The target site offers a binder two different surfaces at once. One is the exposed edge of a β-strand, L69 to F77, whose backbone is free to pair with a strand from a partner. The other is a greasy, uneven patch made by P47, M48, I55, L69, F77 and W102. Polar and charged groups (Y28, E35, R56, H70, Q73, E74) sit around and between these surfaces. A binder has to pair with the strand, fill the greasy patch, and avoid burying a charge with no partner.

The target is a FAS1-like dehydratase domain-containing protein from an unclassified Chloroflexota bacterium, and the binder is a 92-residue minibinder. Every structure and every ranking here is computed; no binding has been measured.

Target sequence: MTTLAGLEKGYEFPAVSFDLSDQWVDAYVASVEDEVVAALDGEFVPPMAIAALAIRALLEHSSLPPGSLHAGQELAFAAPVRRGETLTVAARIASRGERAGWVLMGVELHVARDGVAVMTGRATLSFPVAEGAVA

Starting binder sequence: NEFNAEDFEELGVLEVNLPPEAPNVRVREEIIEMLPGNTLIYEIIIEIEDDDGDIDETIAIARVTWDPETRTFTAEVLESTDPDLIVSVYKI

A model of the two together, with the target as the first chain:
Amino acid sequence: MTTLAGLEKGYEFPAVSFDLSDQWVDAYVASVEDEVVAALDGEFVPPMAIAALAIRALLEHSSLPPGSLHAGQELAFAAPVRRGETLTVAARIASRGERAGWVLMGVELHVARDGVAVMTGRATLSFPVAEGAVA
Amino acid sequence: NEFNAEDFEELGVLEVNLPPEAPNVRVREEIIEMLPGNTLIYEIIIEIEDDDGDIDETIAIARVTWDPETRTFTAEVLESTDPDLIVSVYKI
């Protein structure tokens, strides 16, 4: 398992494909509060489930350092997705910098169906600079 | 407590009941404050794009607070043109 702390700008994560089975989508819908369920129940995959999938795909092959937090994300949804479709998630480290004792790492996300983007985005992750490194 | 990969996944994923058949939507989320004691304040902005990819309309602004003592997220919609919009944070 590769930790994110050691990865540099330009690193490309292994691509991961996911089948959006009824079972998977139903599990996502069951995890949300009741008042949203009716809007999320249907033949389409909820858009935010695609974002969650992309983050989970990132963590299939890497781990977060202790003290990591999700500092932000920016998502653009380009096409609807139906239950039963297969999506491919690709991710790349687009930036890495340090500020005030923290590493800030930007990760570009690309989710595609048959090679055509359905969601693009960027997640910003942050974690402390290694213990004892800052005076 | 220190934040780690398991806590990150367990602490939540942002959910907004976006219309699934209307894909011209952008969601922006970022931390705008880190308070003493590691309370985190996030701002969420939901926007509609026009056919040229420019922002046509801001439909909602919301705030999410991470409380490290209770280990909970709370969400508050600050402004919205959609009265049925719900912003929540869920564990998956």

In the starting model, binder strand 2 lies along the target's edge strand: V25, V27, E29 and I31 form backbone H-bonds with target F77, L75, Q73 and A71. Binder L18 covers P47, M48 and F77, while F3 and F8 reach L69. This design is the first reference.

## Mutant 1: F3→N / E15→Y

With these two replacements, the modelled interaction gets weaker, so the reference stays. F3, in the N-terminal loop, packs against target G67 and L69; N3 holds no lasting contact. On strand 1, E15 H-bonds to target Y28, whereas Y15 H-bonds to D34 and still packs on Y28, V32 and M48. The whole pose also shifts, and binder R26 loses its salt bridge with target E74. A likely reason is that asparagine, small and polar, cannot replace a phenylalanine ring against L69.

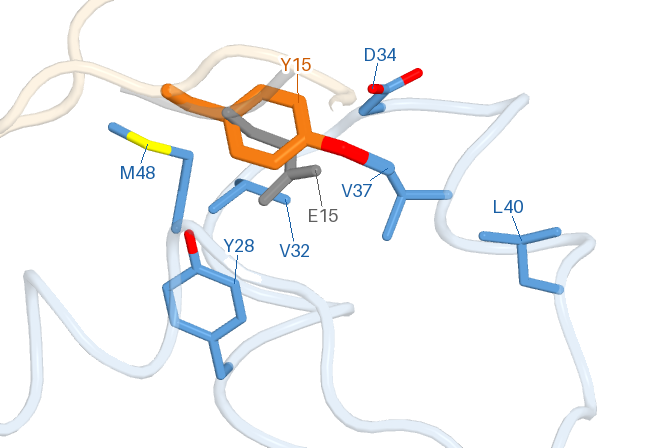
Close-up of E15→Y, with the old side chain in gray, the new one in orange and target residues Y28, V32, D34, V37, L40 and M48 in blue. Here and below, any dashes link polar atoms that lie close in one sampled model; some don't hold up in repeat predictions, and the text doesn't count them.

## Mutant 2: V27→I / I92→V

This pair ranks worse than the starting design, which remains the reference. V27 sits mid-strand and packs on target L75. I27 keeps the backbone H-bond with L75, but its side chain packs on M48 instead. At the C-terminus, I92 has no steady contact, and V92 only grazes S31. Elsewhere, binder L18 loses M48 and E21 loses F44. Perhaps the bulkier isoleucine takes up space at M48 that L18 had been using.

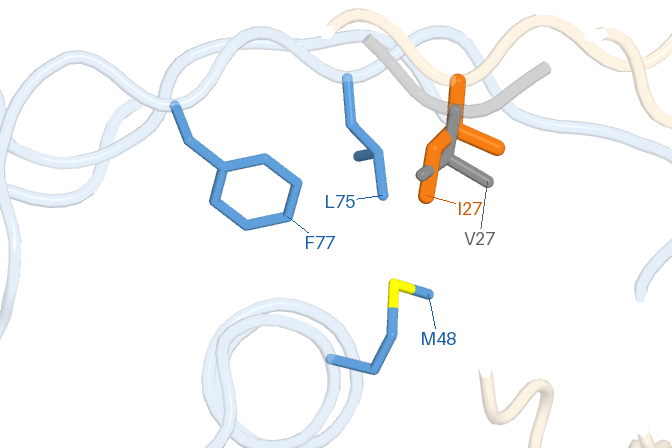
Close-up of V27→I beside target residues M48, L75 and F77.

## Mutant 3: F3→N / E29→D

Asparagine returns at position 3, now with a shortened acid on strand 2, and the mutant ranks far worse. The reference is unchanged. E29 pairs with target Q73 through both its backbone and its side chain. The model gives no reliable placement for the mutant, so its new contacts cannot be read. Aspartate keeps the charge but is one carbon shorter, and may not reach Q73 as well; the loss of F3 could matter just as much.

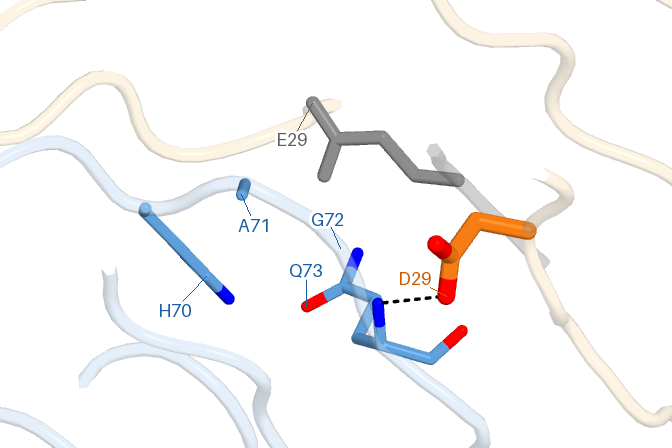
Close-up of E29→D near target residues H70, A71, G72 and Q73.

## Mutant 4: P20→L / V27→A

Here a loop proline becomes leucine and the mid-strand valine becomes alanine. The modelled interaction gets far weaker, and the starting design is kept. P20 packs on target F44 and P47, and V27 on L75. Again the predicted pose is too uncertain to show what replaces those contacts. Alanine has less surface to set against L75, which may contribute, but the two replacements cannot be separated.

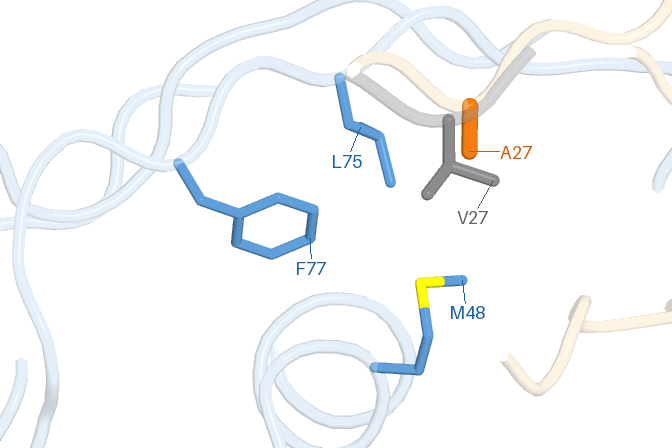
Close-up of V27→A with target residues M48, L75 and F77.

## Mutant 5: V16→P / E21→D

Proline enters strand 1 and the loop glutamate becomes aspartate. This mutant ranks far better and becomes the new reference. P16 packs on target M48, which V16 only grazes, and D21 stays against F44, as E21 does. The pose shifts too: binder F3 and A5 now meet W102, and A5 also meets G67. In exchange, L14 loses M48, P23 loses A78, and R26 loses its salt bridge with E74. The new nonpolar contacts around W102 probably outweigh those losses, though which replacement brings them about is unknown.

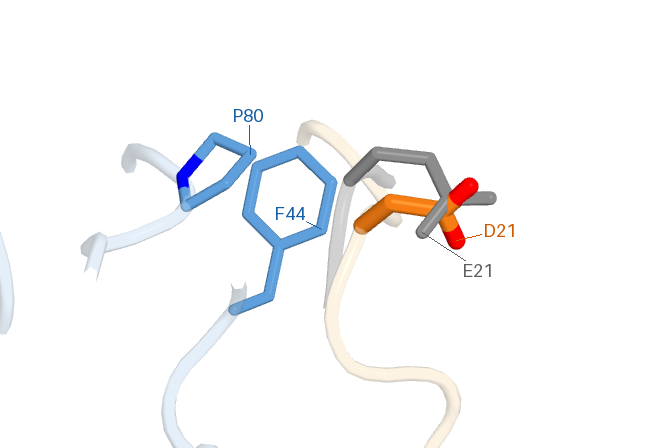
Close-up of E21→D beside target residues F44 and P80.

## Mutant 6: V13→Q / I92→V

Measured against the new reference, this pair leaves the modelled interaction about as strong as before, and it is not carried forward. V13, on strand 1, packs on target I55 and H70; Q13 packs on A52 and H70. In the shifted pose I92 now rests on I55 and R56, and V92 does the same. Glutamine's longer, polar side chain seems to be accommodated here, presumably because it can still lie against H70.

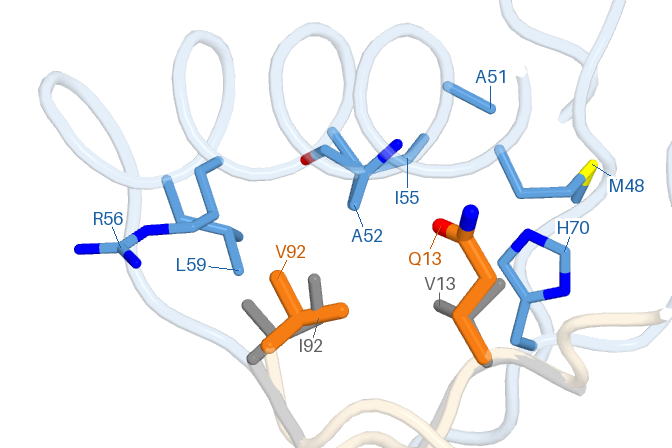
Close-up of V13→Q and I92→V among target residues M48, A51, A52, I55, R56, L59 and H70.

## Mutant 7: N24→G / E29→Q

Glycine in the loop before strand 2 and glutamine at position 29 give a mutant that ranks level with the reference, which stays in place. G24 gains a backbone H-bond with target F77, where N24 only brushes F77 and A78. Q29 keeps every contact E29 has with Q73, including the side-chain H-bond. Binder E6 loses its packing on P66. Glutamine matches glutamate in length and can still H-bond, which suggests that the negative charge at 29 is not essential.

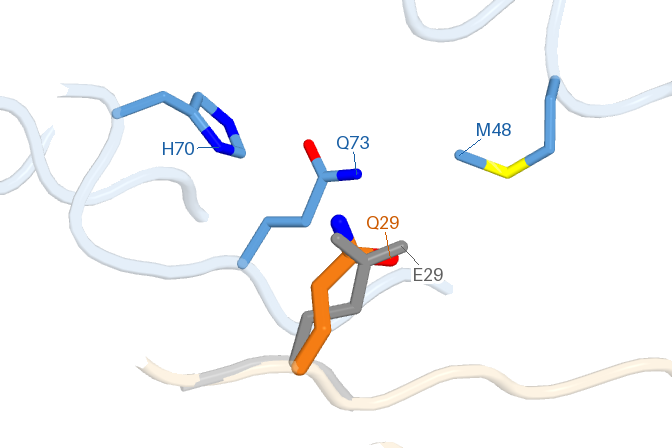
Close-up of E29→Q near target residues M48, H70 and Q73.

## Mutant 8: E6→K / L40→V

A charge reversal in the N-terminal loop is joined by a trimmed leucine on strand 3. The mutant ranks far worse, and the reference holds. E6 packs on target P66, while K6 finds no steady partner. L40 packs on L69, but V40 scarcely reaches it. Binder S88 also loses its contacts with V32. The loss at P66 is unlikely to be the whole story, since the previous mutant shares it without harm; the shorter valine, covering less of L69, may be part of the cause.

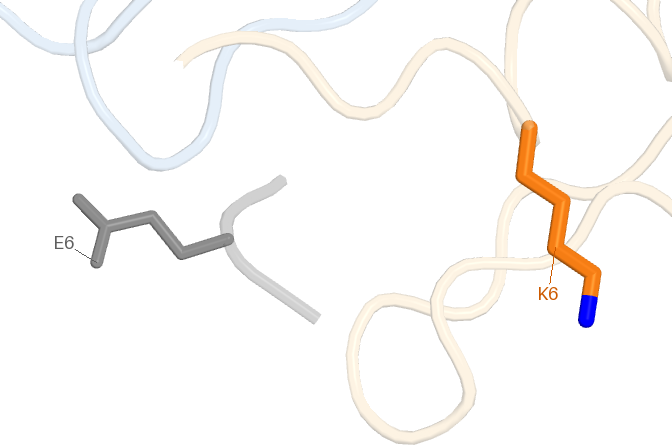
Close-up of E6→K, with the old binder laid onto the new pose and no target residue close enough to be drawn.

## Mutant 9: V27→L / I86→V

Leucine on strand 2 and valine in the loop before strand 6 make little difference: the modelled interaction stays about the same, and the reference is kept. L27 retains the backbone H-bond with target L75 and adds packing on M48. V86 packs on V36, where I86 only skims E35. Binder S88 loses its H-bond to the backbone of V32. The added nonpolar contacts may roughly offset that loss.

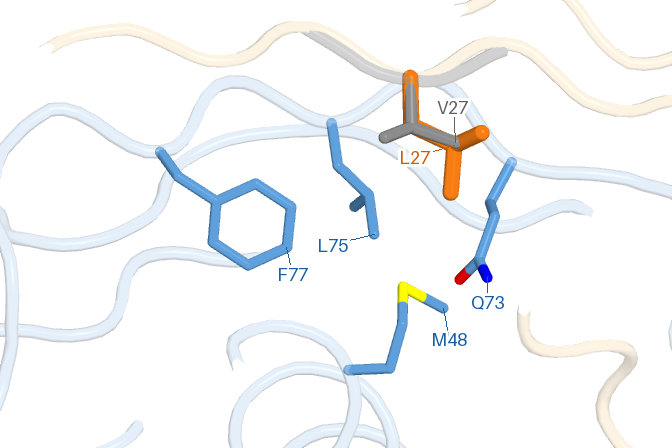
Close-up of V27→L with target residues M48, Q73, L75 and F77.

## Mutant 10: E30→M / S88→V

This mutant swaps two polar residues for nonpolar ones and ranks far worse, leaving the reference as it was. At position 30, on strand 2, both old and new side chains merely graze target A71 and G72. On strand 6, V88 still packs on V32 but cannot make the side-chain H-bond that S88 makes to V32's backbone. Binder F8 gains L64 and H70, while A5 loses G67 and W102. The missing H-bond alone is a poor explanation, because mutant 9 loses it at no cost. The contacts leave the size of the drop largely unexplained.

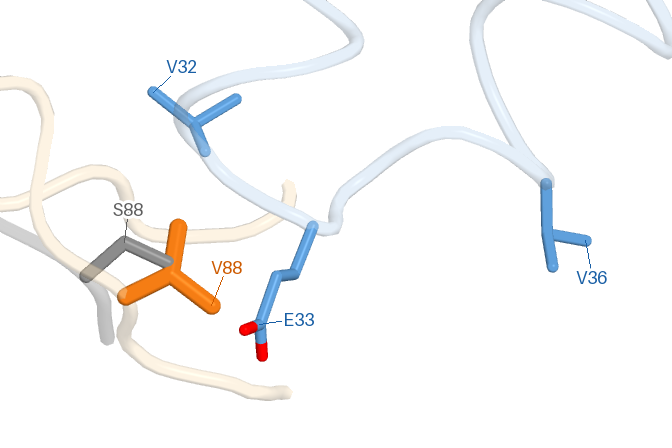
Close-up of S88→V beside target residues V32, E33 and V36.

## Mutant 11: E15→F / I86→Y

Two aromatic rings come in together, on strand 1 and in the loop before strand 6, and the modelled interaction gets far weaker. The reference does not change. E15 H-bonds to target Y28 and packs on Y28 and M48; I86 lies at the margin, just touching E35. The mutant has no dependable pose, so what the rings do is unclear. One inference is that a ring at 15 is too bulky, in line with the poor ranking of Y15, although Y86 could equally be at fault.

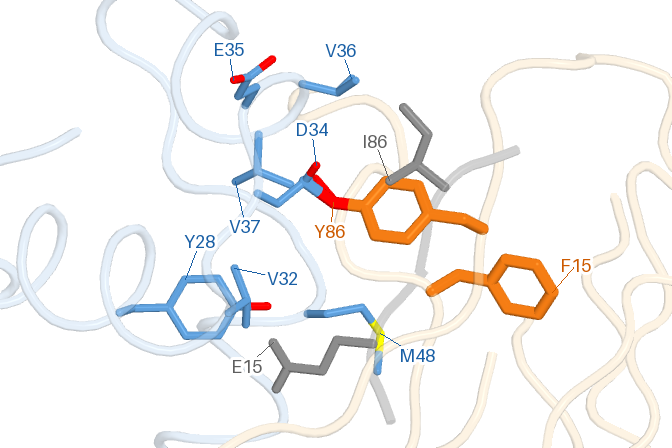
Close-up of I86→Y and E15→F near target residues Y28, V32, D34, E35, V36, V37 and M48.

## Mutant 12: P23→T / I92→M

Threonine replaces a loop proline and methionine replaces the C-terminal-end isoleucine. The mutant ranks far worse and is set aside. T23 packs on target A78, where P23 only skims F77, A78, A79 and P80. M92 keeps I55 but loses R56. Binder R26 even regains its salt bridge with E74, yet F3 loses L69, and A5 loses G67 and W102. That retreat of the N-terminal loop is the likeliest visible cause, and neither replacement can be singled out for it.

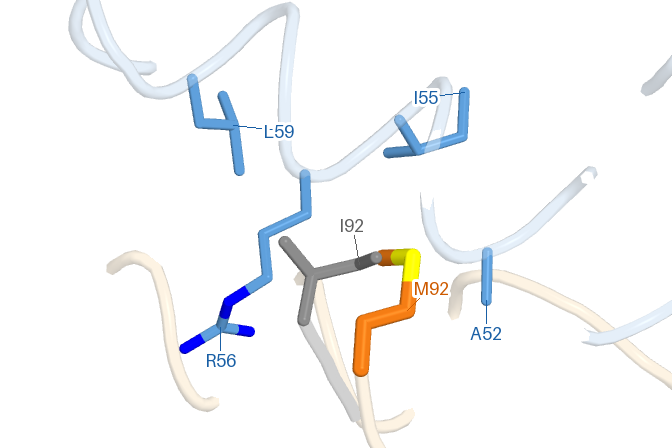
Close-up of I92→M among target residues A52, I55, R56 and L59.

## Mutant 13: R28→Q / Y90→E

These replacements alter charge on strands 2 and 6, and the mutant ranks about the same as the reference, which stays. R28 forms a salt bridge with target E74; Q28 only brushes Q73 and E74. Y90 packs on Y28, S31, V32 and A52 and H-bonds to R56. E90 keeps only Y28 from that packing, but forms a salt bridge with R56. The new pairing of opposite charges may make up for the lost one and for the lost ring.

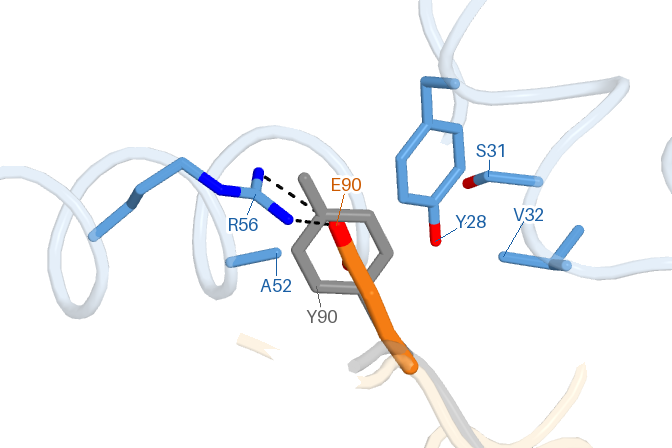
Close-up of Y90→E with target residues Y28, S31, V32, A52 and R56.

## Mutant 14: F3→W / I92→Y

Larger aromatic residues go in near both ends of the chain, and the modelled interaction gets weaker, so the reference stands. W3 keeps target W102 but loses L69. Y92 gains a good deal: packing on A52 and L59 as well as I55 and R56, a backbone H-bond to R56, and a side-chain H-bond to H70. Meanwhile binder A5 loses G67 and W102. Richer contacts at the C-terminus apparently do not repay what the N-terminal loop gives up.

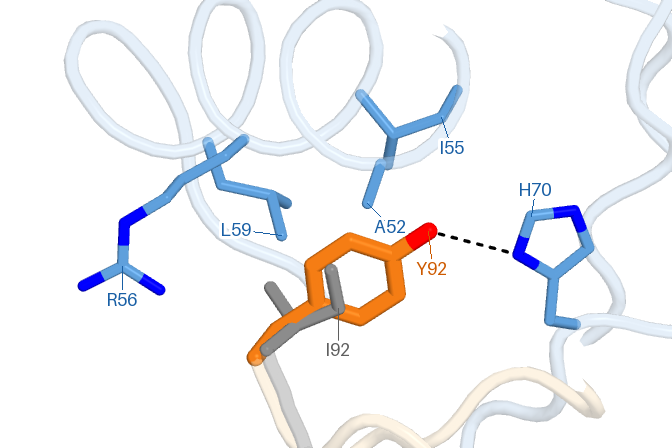
Close-up of I92→Y beside target residues A52, I55, R56, L59 and H70.

## Mutant 15: E29→R / I86→H

Arginine replaces the strand 2 glutamate, with histidine at 86, and the mutant ranks far worse than the unchanged reference. R29 keeps the same listed contacts with target Q73 as E29, including the side-chain H-bond, and H86 packs on V36. Binder E6 loses P66 and S88 loses its H-bond to V32, but earlier mutants tolerate both losses. The contacts therefore do not account for the drop. Arginine's greater size or positive charge may suit this spot poorly, with H86 as another suspect.

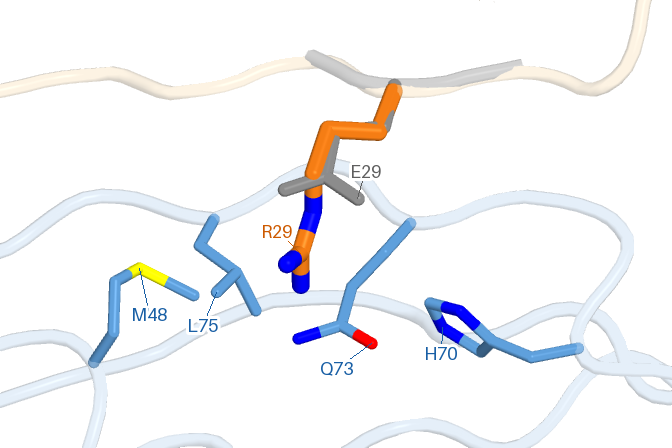
Close-up of E29→R near target residues M48, H70, Q73 and L75.

## Mutant 16: L18→Y / I86→L

Tyrosine takes over the loop position facing the greasy patch, and leucine goes in at 86. This mutant ranks worse, and the reference is retained. Y18 still packs on target P47, M48 and F77, just as L18 does, and L86 gains V36. Binder P20 and V27 gain contacts as well, while E15 no longer packs on Y28. On contacts alone the mutant looks no poorer, so its lower ranking is not explained by them.

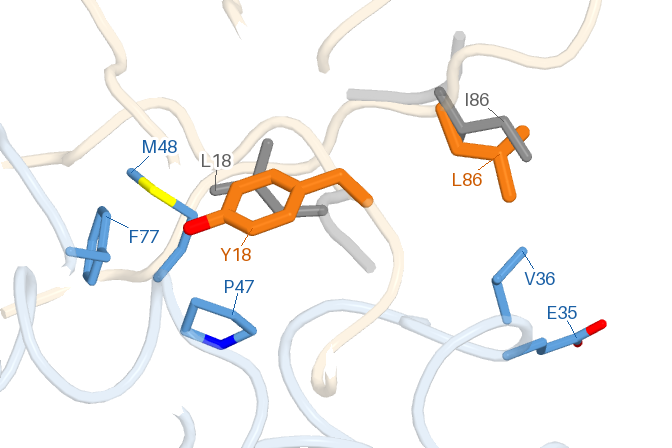
Close-up of L18→Y and I86→L with target residues E35, V36, P47, M48 and F77.

## Mutant 17: L18→E / V27→I

Glutamate now stands at 18, alongside isoleucine at 27, and the modelled interaction gets weaker. The reference is kept. L18 covers target P47, M48 and F77; E18 gives up all three and only grazes D34 and V37. I27 picks up M48 and F77 and keeps its backbone H-bond with L75. The likely problem is a negative charge where the surface calls for a nonpolar side chain, though I27 also appears in the poorly ranked mutant 2.

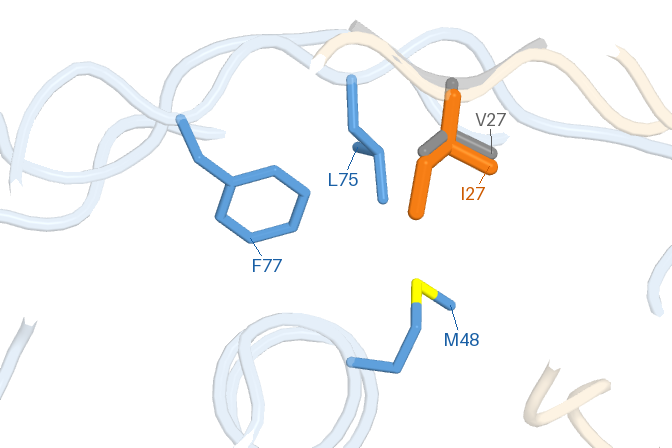
Close-up of V27→I beside target residues M48, L75 and F77.

## Mutant 18: E6→S / D21→F

Serine replaces the glutamate at 6 and phenylalanine the aspartate at 21. The mutant ranks far worse, so the reference remains. E6 packs on target P66 and D21 on F44. With no trustworthy pose for the mutant, the new contacts are unknown. A large ring at 21 may be hard to fit in that loop, even with the aromatic F44 nearby, but S6 could also be responsible.

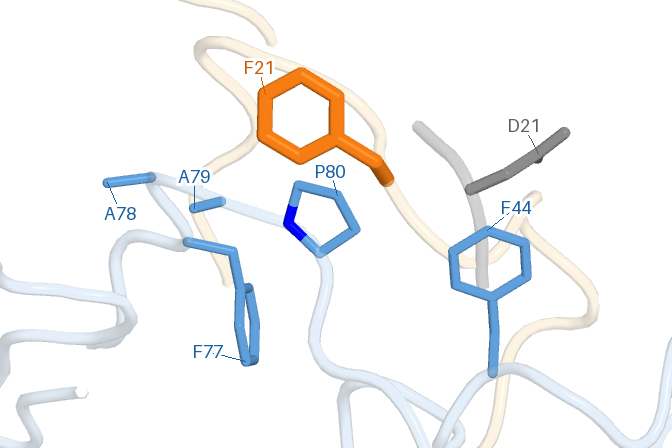
Close-up of D21→F near target residues F44, F77, A78, A79 and P80.

## Mutant 19: E15→S / P23→D

Serine goes in on strand 1 and aspartate in the loop before strand 2. This mutant ranks better and becomes the new reference. S15 gives up both the H-bond and the packing with target Y28, keeping only M48. D23 skims F77, A78, A79 and P80 just as P23 does. The contacts alone would not predict a gain. A small side chain may simply sit more easily beside M48, which fits the poor rankings of Y15 and F15, but D23 may share the credit.

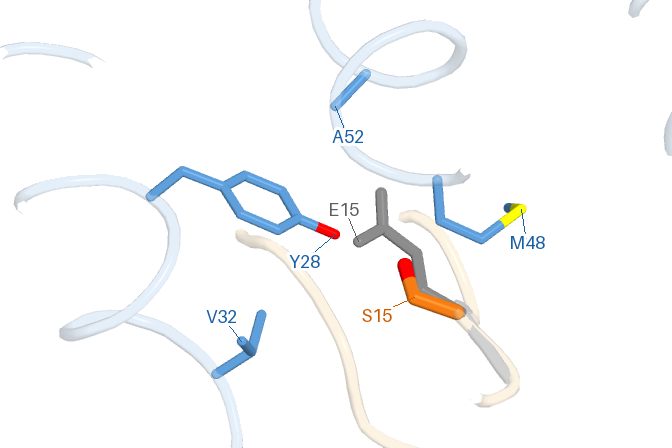
Close-up of E15→S with target residues Y28, V32, M48 and A52.

## The best design

The last reference is the best design of the run, and it ranks far better than the start. It carries four replacements: E15→S, V16→P, E21→D and P23→D.

Final binder sequence: NEFNAEDFEELGVLSPNLPPDADNVRVREEIIEMLPGNTLIYEIIIEIEDDDGDIDETIAIARVTWDPETRTFTAEVLESTDPDLIVSVYKI

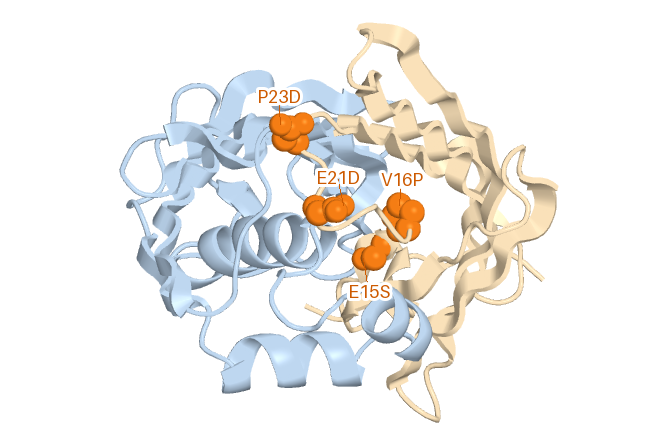
The whole final complex, with the target in pale blue, the binder in pale orange and the side chains that differ from the start as orange spheres.

## What this target wants from a binder

The predictions favor a binder strand paired with the target's 69–77 edge. V25, V27, E29 and I31 supply that backbone pairing in the final model. At 27, a medium-sized nonpolar side chain serves best: valine and leucine rank alike, while the mutants with isoleucine or alanine do worse. At 29, the side chain should be long enough to H-bond with target Q73. Glutamate and glutamine both serve; the mutants with aspartate or arginine rank far worse, each alongside a second replacement.

The greasy patch calls for nonpolar side chains. Leucine at 18 is the best choice tried against target P47, M48 and F77, and glutamate there gives up all three contacts. At the N-terminus, F3 and A5 sit against G67, L69 and W102. Neither asparagine nor tryptophan at 3 helps, and all three mutants in which A5 loses its contacts rank lower. Position 6 touches little, yet both mutants that replace its glutamate do far worse, for reasons the contacts do not show.

Near target M48, the predictions lean toward a small residue at 15 and away from aromatic rings; the H-bond from E15 to Y28 looks dispensable. Proline at 16 and aspartate at 21 arrive together in the largest gain, so their shares are unknown, but phenylalanine at 21 belongs to a mutant that ranks far worse. Near R56, position 90 can be tyrosine or glutamate, since either can pair with the arginine. At 92, isoleucine remains the safest choice, and valine can also be tolerated.

The broader lesson is that added contacts do not guarantee a better ranking. The predictions favor keeping the strand pairing and the N-terminal packing intact, matching side-chain size to the space available, and keeping charge out of the greasy patch.